Target, a DUF433 domain-containing protein from the Bacteroidota/Chlorobiota group: MINDYIEVNPRKLGGTPVFRETRIPVYVLFDYLEEGYTVEAFLDQYDIDPDLVYGFMRALRGTFVTEEEIQA

Starting binder, a nanobody: QVQLVESGGGLVQAGGSLKVSCAASGRDSDRYILAWFRQAPGKEREFVSGITLVGRAHYADSVKGRFTISRDNTKNTVSLQMDSLKPEDTAVYYCAAGRPPGPYLDDLSDVDYWGQGTQVTVSS

Structure prediction before any mutation:
Amino acid sequence: MINDYIEVNPRKLGGTPVFRETRIPVYVLFDYLEEGYTVEAFLDQYDIDPDLVYGFMRALRGTFVTEEEIQA
Amino acid sequence: QVQLVESGGGLVQAGGSLKVSCAASGRDSDRYILAWFRQAPGKEREFVSGITLVGRAHYADSVKGRFTISRDNTKNTVSLQMDSLKPEDTAVYYCAAGRPPGPYLDDLSDVDYWGQGTQVTVSS
Repeated sequence: MINDYIEVNPRKLGGTPVFRETRIPVYVLFDYLEEGYTVEAFLDQYDIDPDLVYGFMRALRGTFVTEEEIQA
Repeated sequence: QVQLVESGGGLVQAGGSLKVSCAASGRDSDRYILAWFRQAPGKEREFVSGITLVGRAHYADSVKGRFTISRDNTKNTVSLQMDSLKPEDTAVYYCAAGRPPGPYLDDLSDVDYWGQGTQVTVSS
């Protein structure tokens, strides 16, 4: 689920969660969003597979969706 | 496609200040992270400072507290204010543009475009 898109490795940025196969901290995505930029603007700045970022966002959304809402 | 033009270099006494600037132009030039590197005679080109589109700055340890990077997103320019300059800061300063697989553009292998450089000379 979320762990399919991110990793924690003590040898990468002191264990800060990063997108898999990169050294890009997950929090950097949110830096862009907090400043009003789109996910596309973030993706344009970095060498990263877009499917990692969109997959992460879908998995994160899923943690907040209840079984009742899914069945609706 | 991206052109980087540095300006503002010159001769300055130790302890003095200087500001260098870089204008990025060309197709899709706003899609790149910008950074400053430098190369002193007989040395390898090294990272100095970088800044993201959202304004997060990163500095090499040797310049922290003395140099300040800033970015004007409307003009797609980056500037480096250099204070408390030392003779060891003498180098050609290069503007760099890239799309790194890490939080900052701090590795030579991730640079896609280089400027021609501007000379900074700090006299004792």

The target site combines a helical surface (Val28, Asp31, Tyr32, Glu35, with neighboring loop residue Tyr37), a helix-to-loop stretch from Leu43 to Asp47, and a loop from Glu21 to Pro25. The nanobody's CDR2 meets the first, CDR1 and CDR3 share the second, and CDR3 reaches the third. Numbering is sequential along each chain, not an antibody scheme.

All structures and outcomes here are computed, so experiments might disagree. Each round makes binder replacements in the template, the best design so far, initially the starting nanobody.

Should we expect R31T/I33F/G102D/P103M to boost binding?

Prediction: No, expect little change. Thr31 gives up the salt bridge to target Asp44, and Phe33 keeps target Tyr46 but loses Gln45. Meanwhile, Asp102 pairs with target Arg23, and Met103 reaches target Tyr27 and Val28. Gains and losses may cancel, and the template stays.

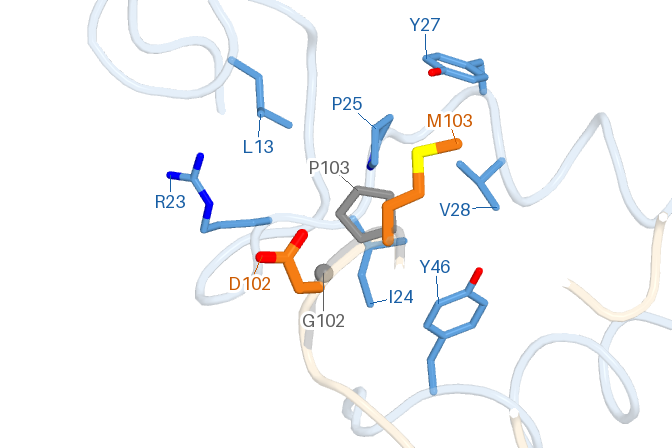
P103M and G102D near target Arg23, Pro25, Tyr27 and Val28, with old side chains gray, new ones orange and target residues blue. Throughout, dashed lines are the polar contacts of just the one model drawn; the text goes by what most predictions agree on, which may be fewer bonds.

Does I33F/R56K help or harm binding?

Prediction: It harms, and the pair is dropped. In the template, Ile33 rests against target Gln45 and Tyr46, while Arg56 forms a salt bridge with target Asp31. The variant has no reliable placement, so neither replacement can be singled out.

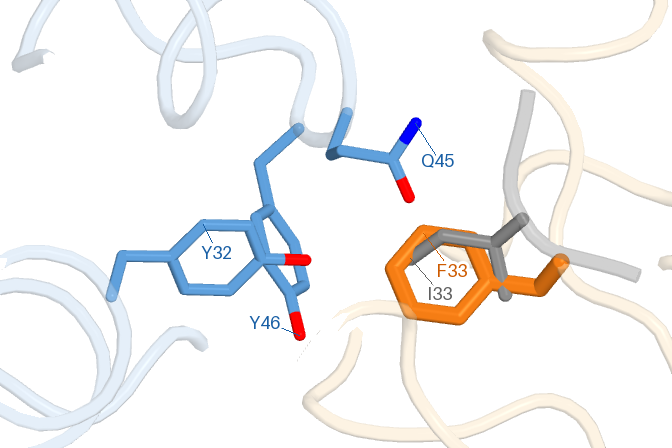
I33F beside target Tyr32, Gln45 and Tyr46.

Say we engineer in P101N/G102S. Gain, loss or no real change?

Prediction: Gain, making this the template. Asn101 keeps proline's backbone hydrogen bond to target Arg23 and adds contact with Asp47. Ser102, like glycine, only grazes the target, and binder Leu53 loses a backbone bond to target Gln45. These small shifts do not clearly explain the improvement.

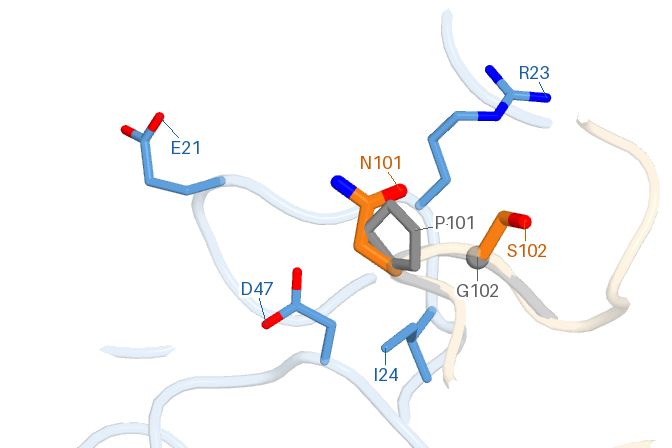
P101N and G102S near target Arg23, Ile24 and Asp47.

Briefly: D30G/R56G/R99Y/N101Q and binding?

Prediction: Greatly impaired, with no trustworthy pose, so the template stands. The set removes Arg56's salt bridge and Arg99, which hydrogen-bonds to the target backbone at Leu43, Asp44 and Tyr46. Tyrosine could hardly reproduce that network, though any of the four replacements may contribute.

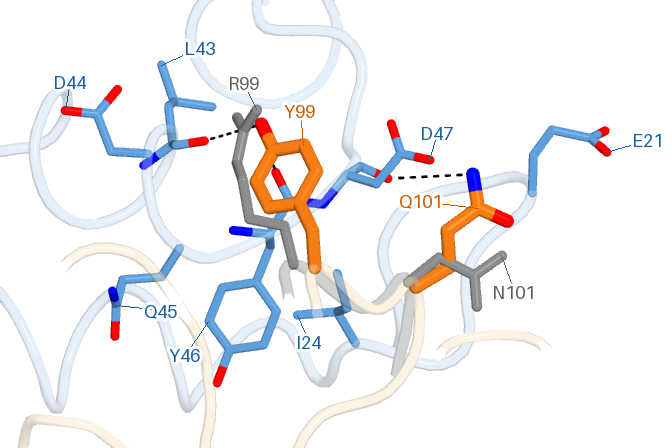
R99Y and N101Q beside target Leu43 through Asp47.

Is R56N likely to boost binding?

Prediction: No, expect about the same, and it is not adopted. Asn56 swaps the salt bridge with target Asp31 for a hydrogen bond, suggesting that a neutral polar partner is enough here.

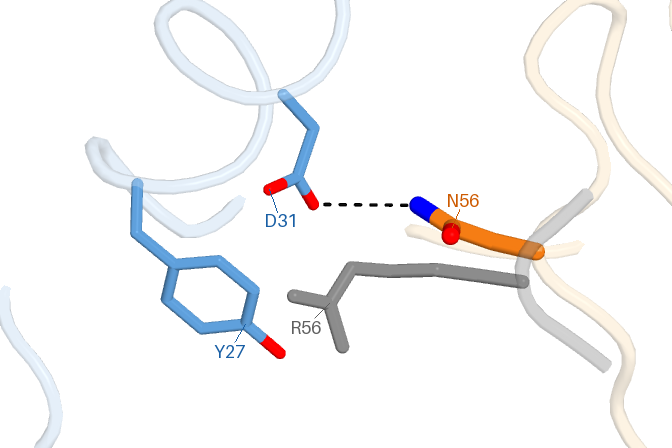
R56N near target Tyr27 and Asp31.

Does L53A/G98V help or harm?

Prediction: It harms badly and is discarded. Leu53 normally nestles against target Tyr32, Tyr37 and Gln45, while Gly98 just brushes Gln45. Alanine may leave a gap, or valine may crowd CDR3, but no dependable pose emerges to settle it.

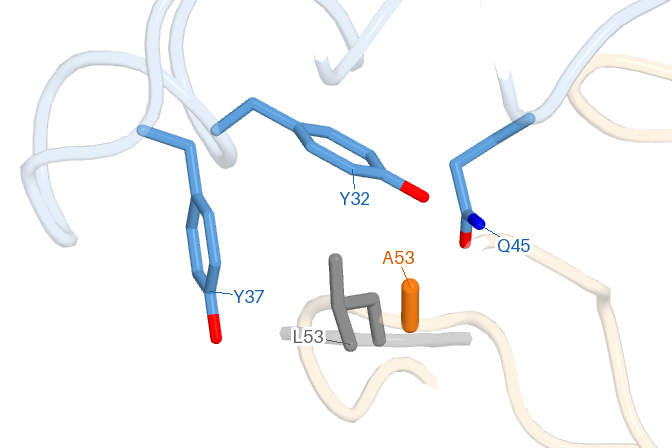
L53A, laid onto the template's pose, with target Tyr32, Tyr37 and Gln45.

Suppose we introduce R31S/T52S/R99K/S102R. Gain, loss or no real change?

Prediction: A large loss, leaving the template in place. Positions 52 and 102 had only glancing contacts, but Arg31 paired with target Asp44, and Arg99 held the nearby target backbone. Lysine keeps arginine's charge without its broad array of hydrogen-bond donors. That could matter, although the variant's placement is too uncertain to tell.

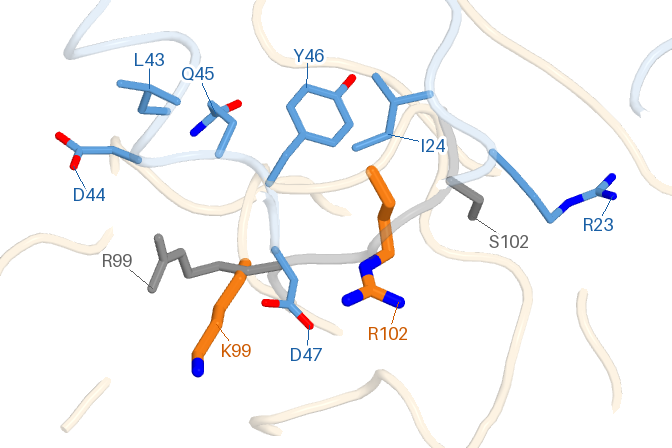
R99K and S102R, laid onto the template's pose, near target Arg23 and Leu43 through Asp47.

In short, what does P100R do to binding?

Prediction: It impairs it severely and is not kept. Pro100 lies against target Tyr46 and makes a backbone-to-backbone hydrogen bond with Asp47. With arginine there is no convincing pose, despite the nearby acid. Proline's compact, rigid ring may hold the loop in a shape that fits.

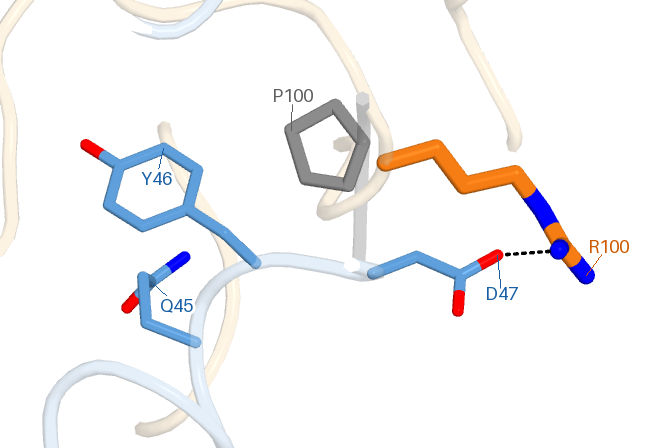
P100R beside target Gln45, Tyr46 and Asp47.

Should we expect a boost from V54E/R99Y/P100H/P103L?

Prediction: No, expect a steep decline, so nothing carries forward. Glu54 puts an acid where valine touched target Asp31 and Glu35, inviting repulsion. The set also replaces both CDR3 residues lying on target Tyr46, along with Pro103 against target Pro25. No pose is credible, and the causes cannot be separated.

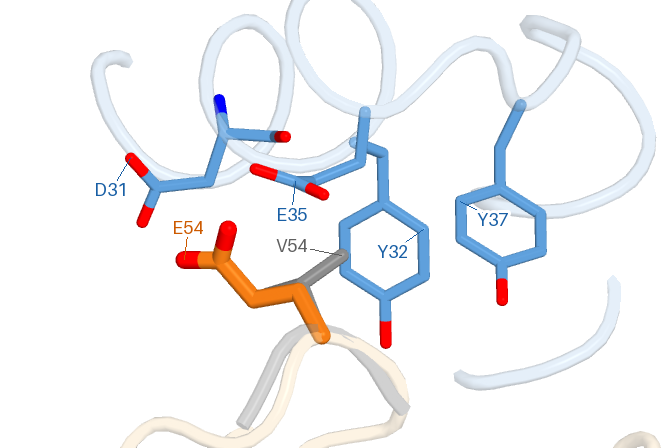
V54E, laid onto the template's pose, among target Asp31, Tyr32, Glu35 and Tyr37.

Does P100V help or harm?

Prediction: It harms, and proline stays. Valine keeps the contacts with target Tyr46 and Asp47, and both it and the binder's Tyr32 gain backbone bonds to target Gln45. However, binder Arg99 loses its packing on Tyr46. Extra hydrogen bonds apparently cannot make up for the shape proline provides.

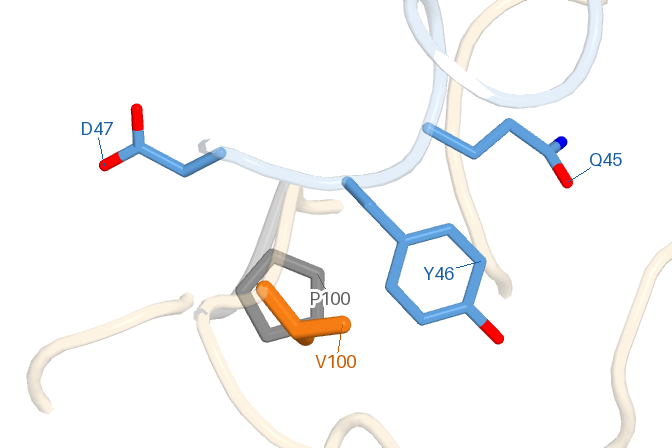
P100V beside target Gln45, Tyr46 and Asp47.

Say we make D30S/R31L/G98Y/S102T. Gain, loss or no real change?

Prediction: A heavy loss, and the set is dropped. Leu31 cannot form the salt bridge to target Asp44, but a design without that bridge held up in the first round. Tyrosine's bulk at Gly98, close to target Gln45, is another suspect. Without a reliable pose, both remain guesses.

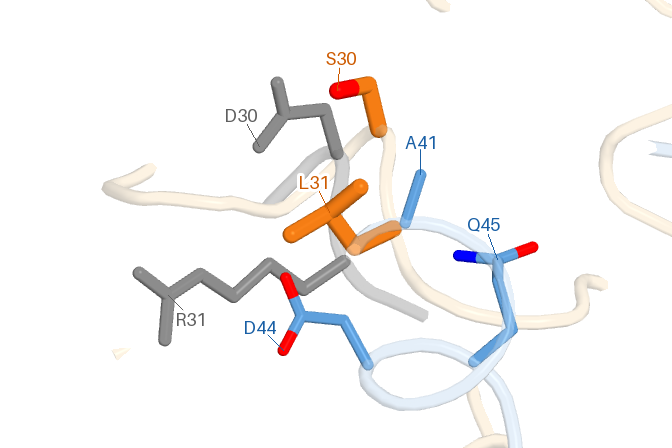
R31L and D30S, laid onto the template's pose, near target Ala41, Asp44 and Gln45.

Briefly: V54P and binding?

Prediction: Improved, and this becomes the template. Pro54 keeps valine's contacts with target Asp31, Tyr32 and Glu35 but loses Tyr37. The binder's Tyr32 gains a backbone bond to target Gln45 as Arg31 loses one, and Arg56 and Arg99 each shed a contact. Added contact does not explain the gain, so perhaps proline steadies the CDR2 turn.

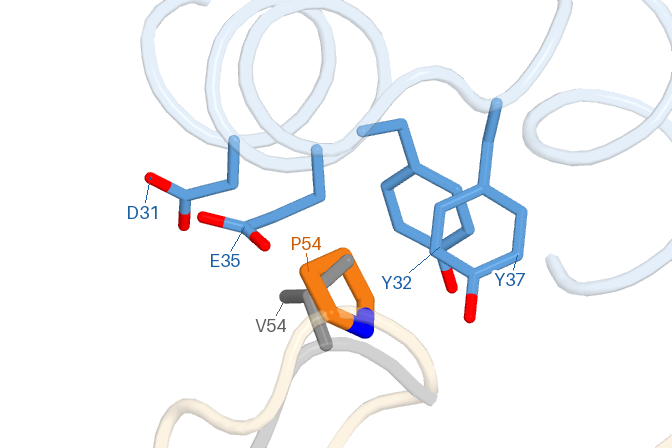
V54P among target Asp31, Tyr32, Glu35 and Tyr37.

Should we expect I33M/R56N/P103A/L108P to boost binding?

Prediction: Yes, a boost is likely, and all four enter the template. Met33 packs on target Tyr46 but leaves Gln45, Asn56 hydrogen-bonds to target Asp31, and Ala103 preserves the contacts with target Pro25 and Tyr46. Pro108, like leucine, has no lasting target contact.

Elsewhere, binder Pro54 reaches target Tyr37, Ser102 settles against target Arg23, and the backbone bond to Gln45 passes from binder Tyr32 back to Arg31. R56N alone was neutral earlier, and no single replacement can take the credit.

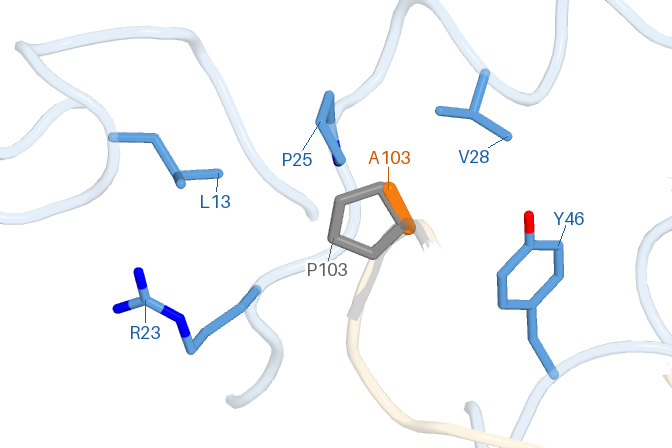
P103A near target Pro25, Val28 and Tyr46.

Does P54Q help or harm?

Prediction: It harms greatly, so Pro54 stays. Proline fitted against target Asp31, Tyr32, Glu35 and Tyr37, whereas glutamine yields no dependable pose. Since valine also fitted, this spot seems to suit a compact nonpolar side chain better than a long polar one.

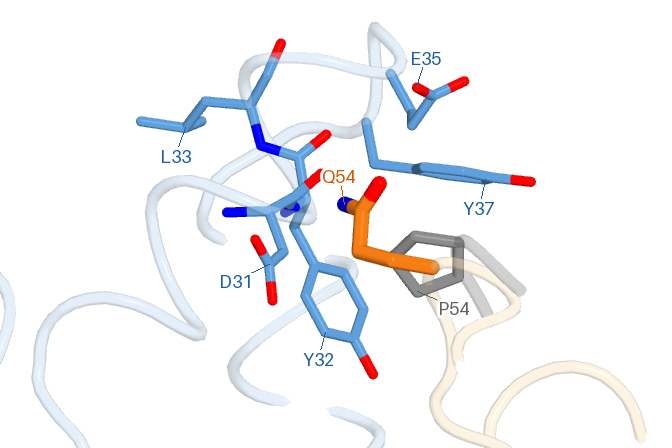
P54Q, laid onto the template's pose, among target Asp31, Tyr32, Glu35 and Tyr37.

Suppose we put in N101P. Gain, loss or no real change?

Prediction: No real change, and the template keeps asparagine. The restored proline retains the backbone bond to target Arg23 and touches Asp47, which also gains a backbone bond from binder Arg99. Position 101 seems to work mainly through its backbone.

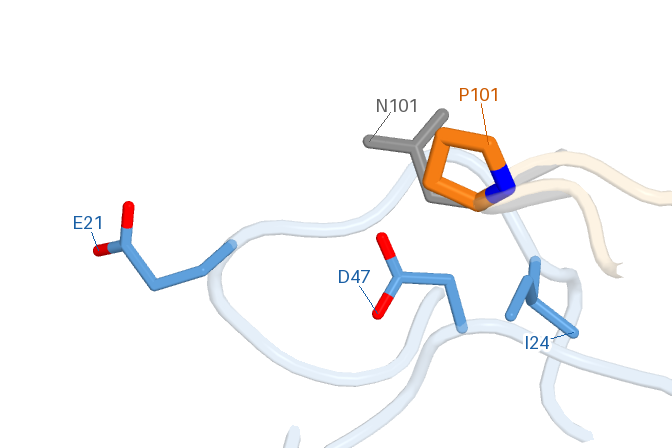
N101P near target Glu21, Ile24 and Asp47.

In short, what does L53S/P100I do to binding?

Prediction: It impairs it sharply and is set aside. Ser53 still touches target Tyr32 and Tyr37 and adds hydrogen bonds to Tyr37 and Gln45. Ile100 keeps proline's contacts, while binder Arg31 loses its backbone bond to Gln45. Polar bonds may be a poor trade for leucine's nonpolar bulk, but replacing Pro100 has already proved costly by itself.

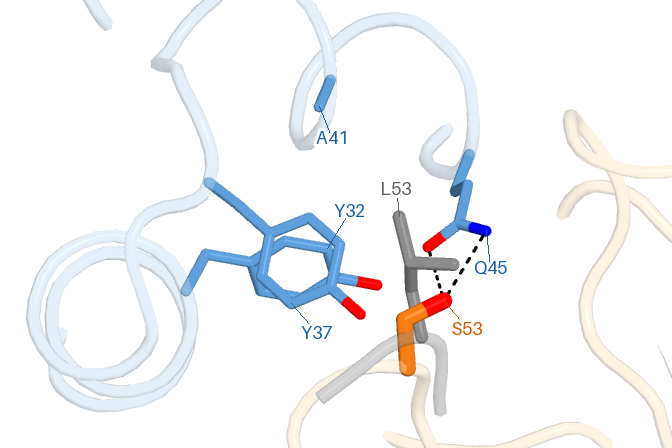
L53S beside target Tyr32, Tyr37 and Gln45.

Is R31H/L53V/N101W/S102Y likely to boost binding?

Prediction: No, expect a large decline, so the template holds. His31 still touches target Asp44 but loses the salt bridge and the backbone bond to Gln45. Val53 keeps leucine's partners, and Trp101 and Tyr102 keep their contacts with target Arg23 without finding new ones. The lost bonds, the smaller residue at 53 and the added bulk could all contribute.

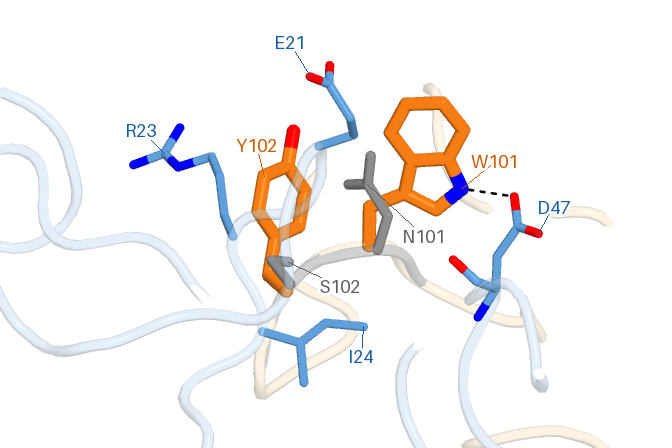
N101W and S102Y near target Glu21, Arg23, Ile24 and Asp47.

The best design overall carries I33M/V54P/R56N/P101N/G102S/P103A/L108P. It is predicted to bind far better than the start, with moderate confidence in its modelled interface.

Final sequence: QVQLVESGGGLVQAGGSLKVSCAASGRDSDRYMLAWFRQAPGKEREFVSGITLPGNAHYADSVKGRFTISRDNTKNTVSLQMDSLKPEDTAVYYCAAGRPNSAYLDDPSDVDYWGQGTQVTVSS

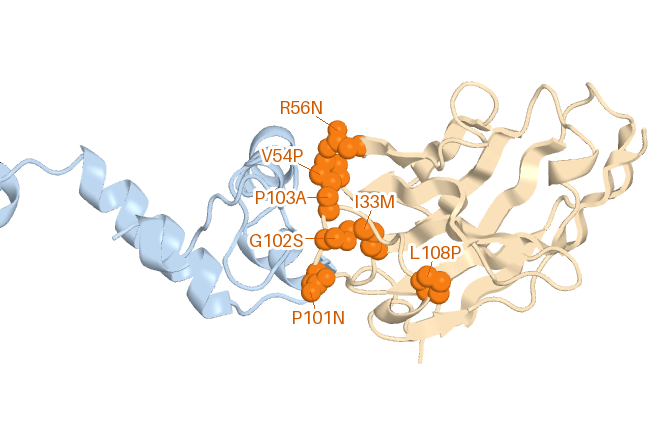
The final complex, with the target pale blue, the binder pale orange and side chains that differ from the start as orange spheres.

Against the target's Leu43 to Asp47 stretch, the predictions favor binder Arg99 for backbone hydrogen bonds, Pro100 on Tyr46, and Arg31 paired with Asp44, with nonpolar Met33 alongside. Pro100 has the most direct support, since both single replacements fare worse. The arginines were only changed in combinations.

At target Tyr32 and Tyr37, the predictions favor leucine at binder position 53 and a compact nonpolar residue at 54, best of all proline. Framework Asn73 adds a hydrogen bond to Tyr37, though it was never varied. Target Asp31 accepts either asparagine or arginine at binder position 56. Near target Arg23 and Pro25, modest side chains at binder positions 101 to 103 suffice, with backbone bonds doing much of the work.

The predictions argue against long polar side chains at 54 and against replacing Pro100. Less certainly, because other replacements came along, they also disfavor shrinking Leu53, replacing Arg99 or enlarging Gly98.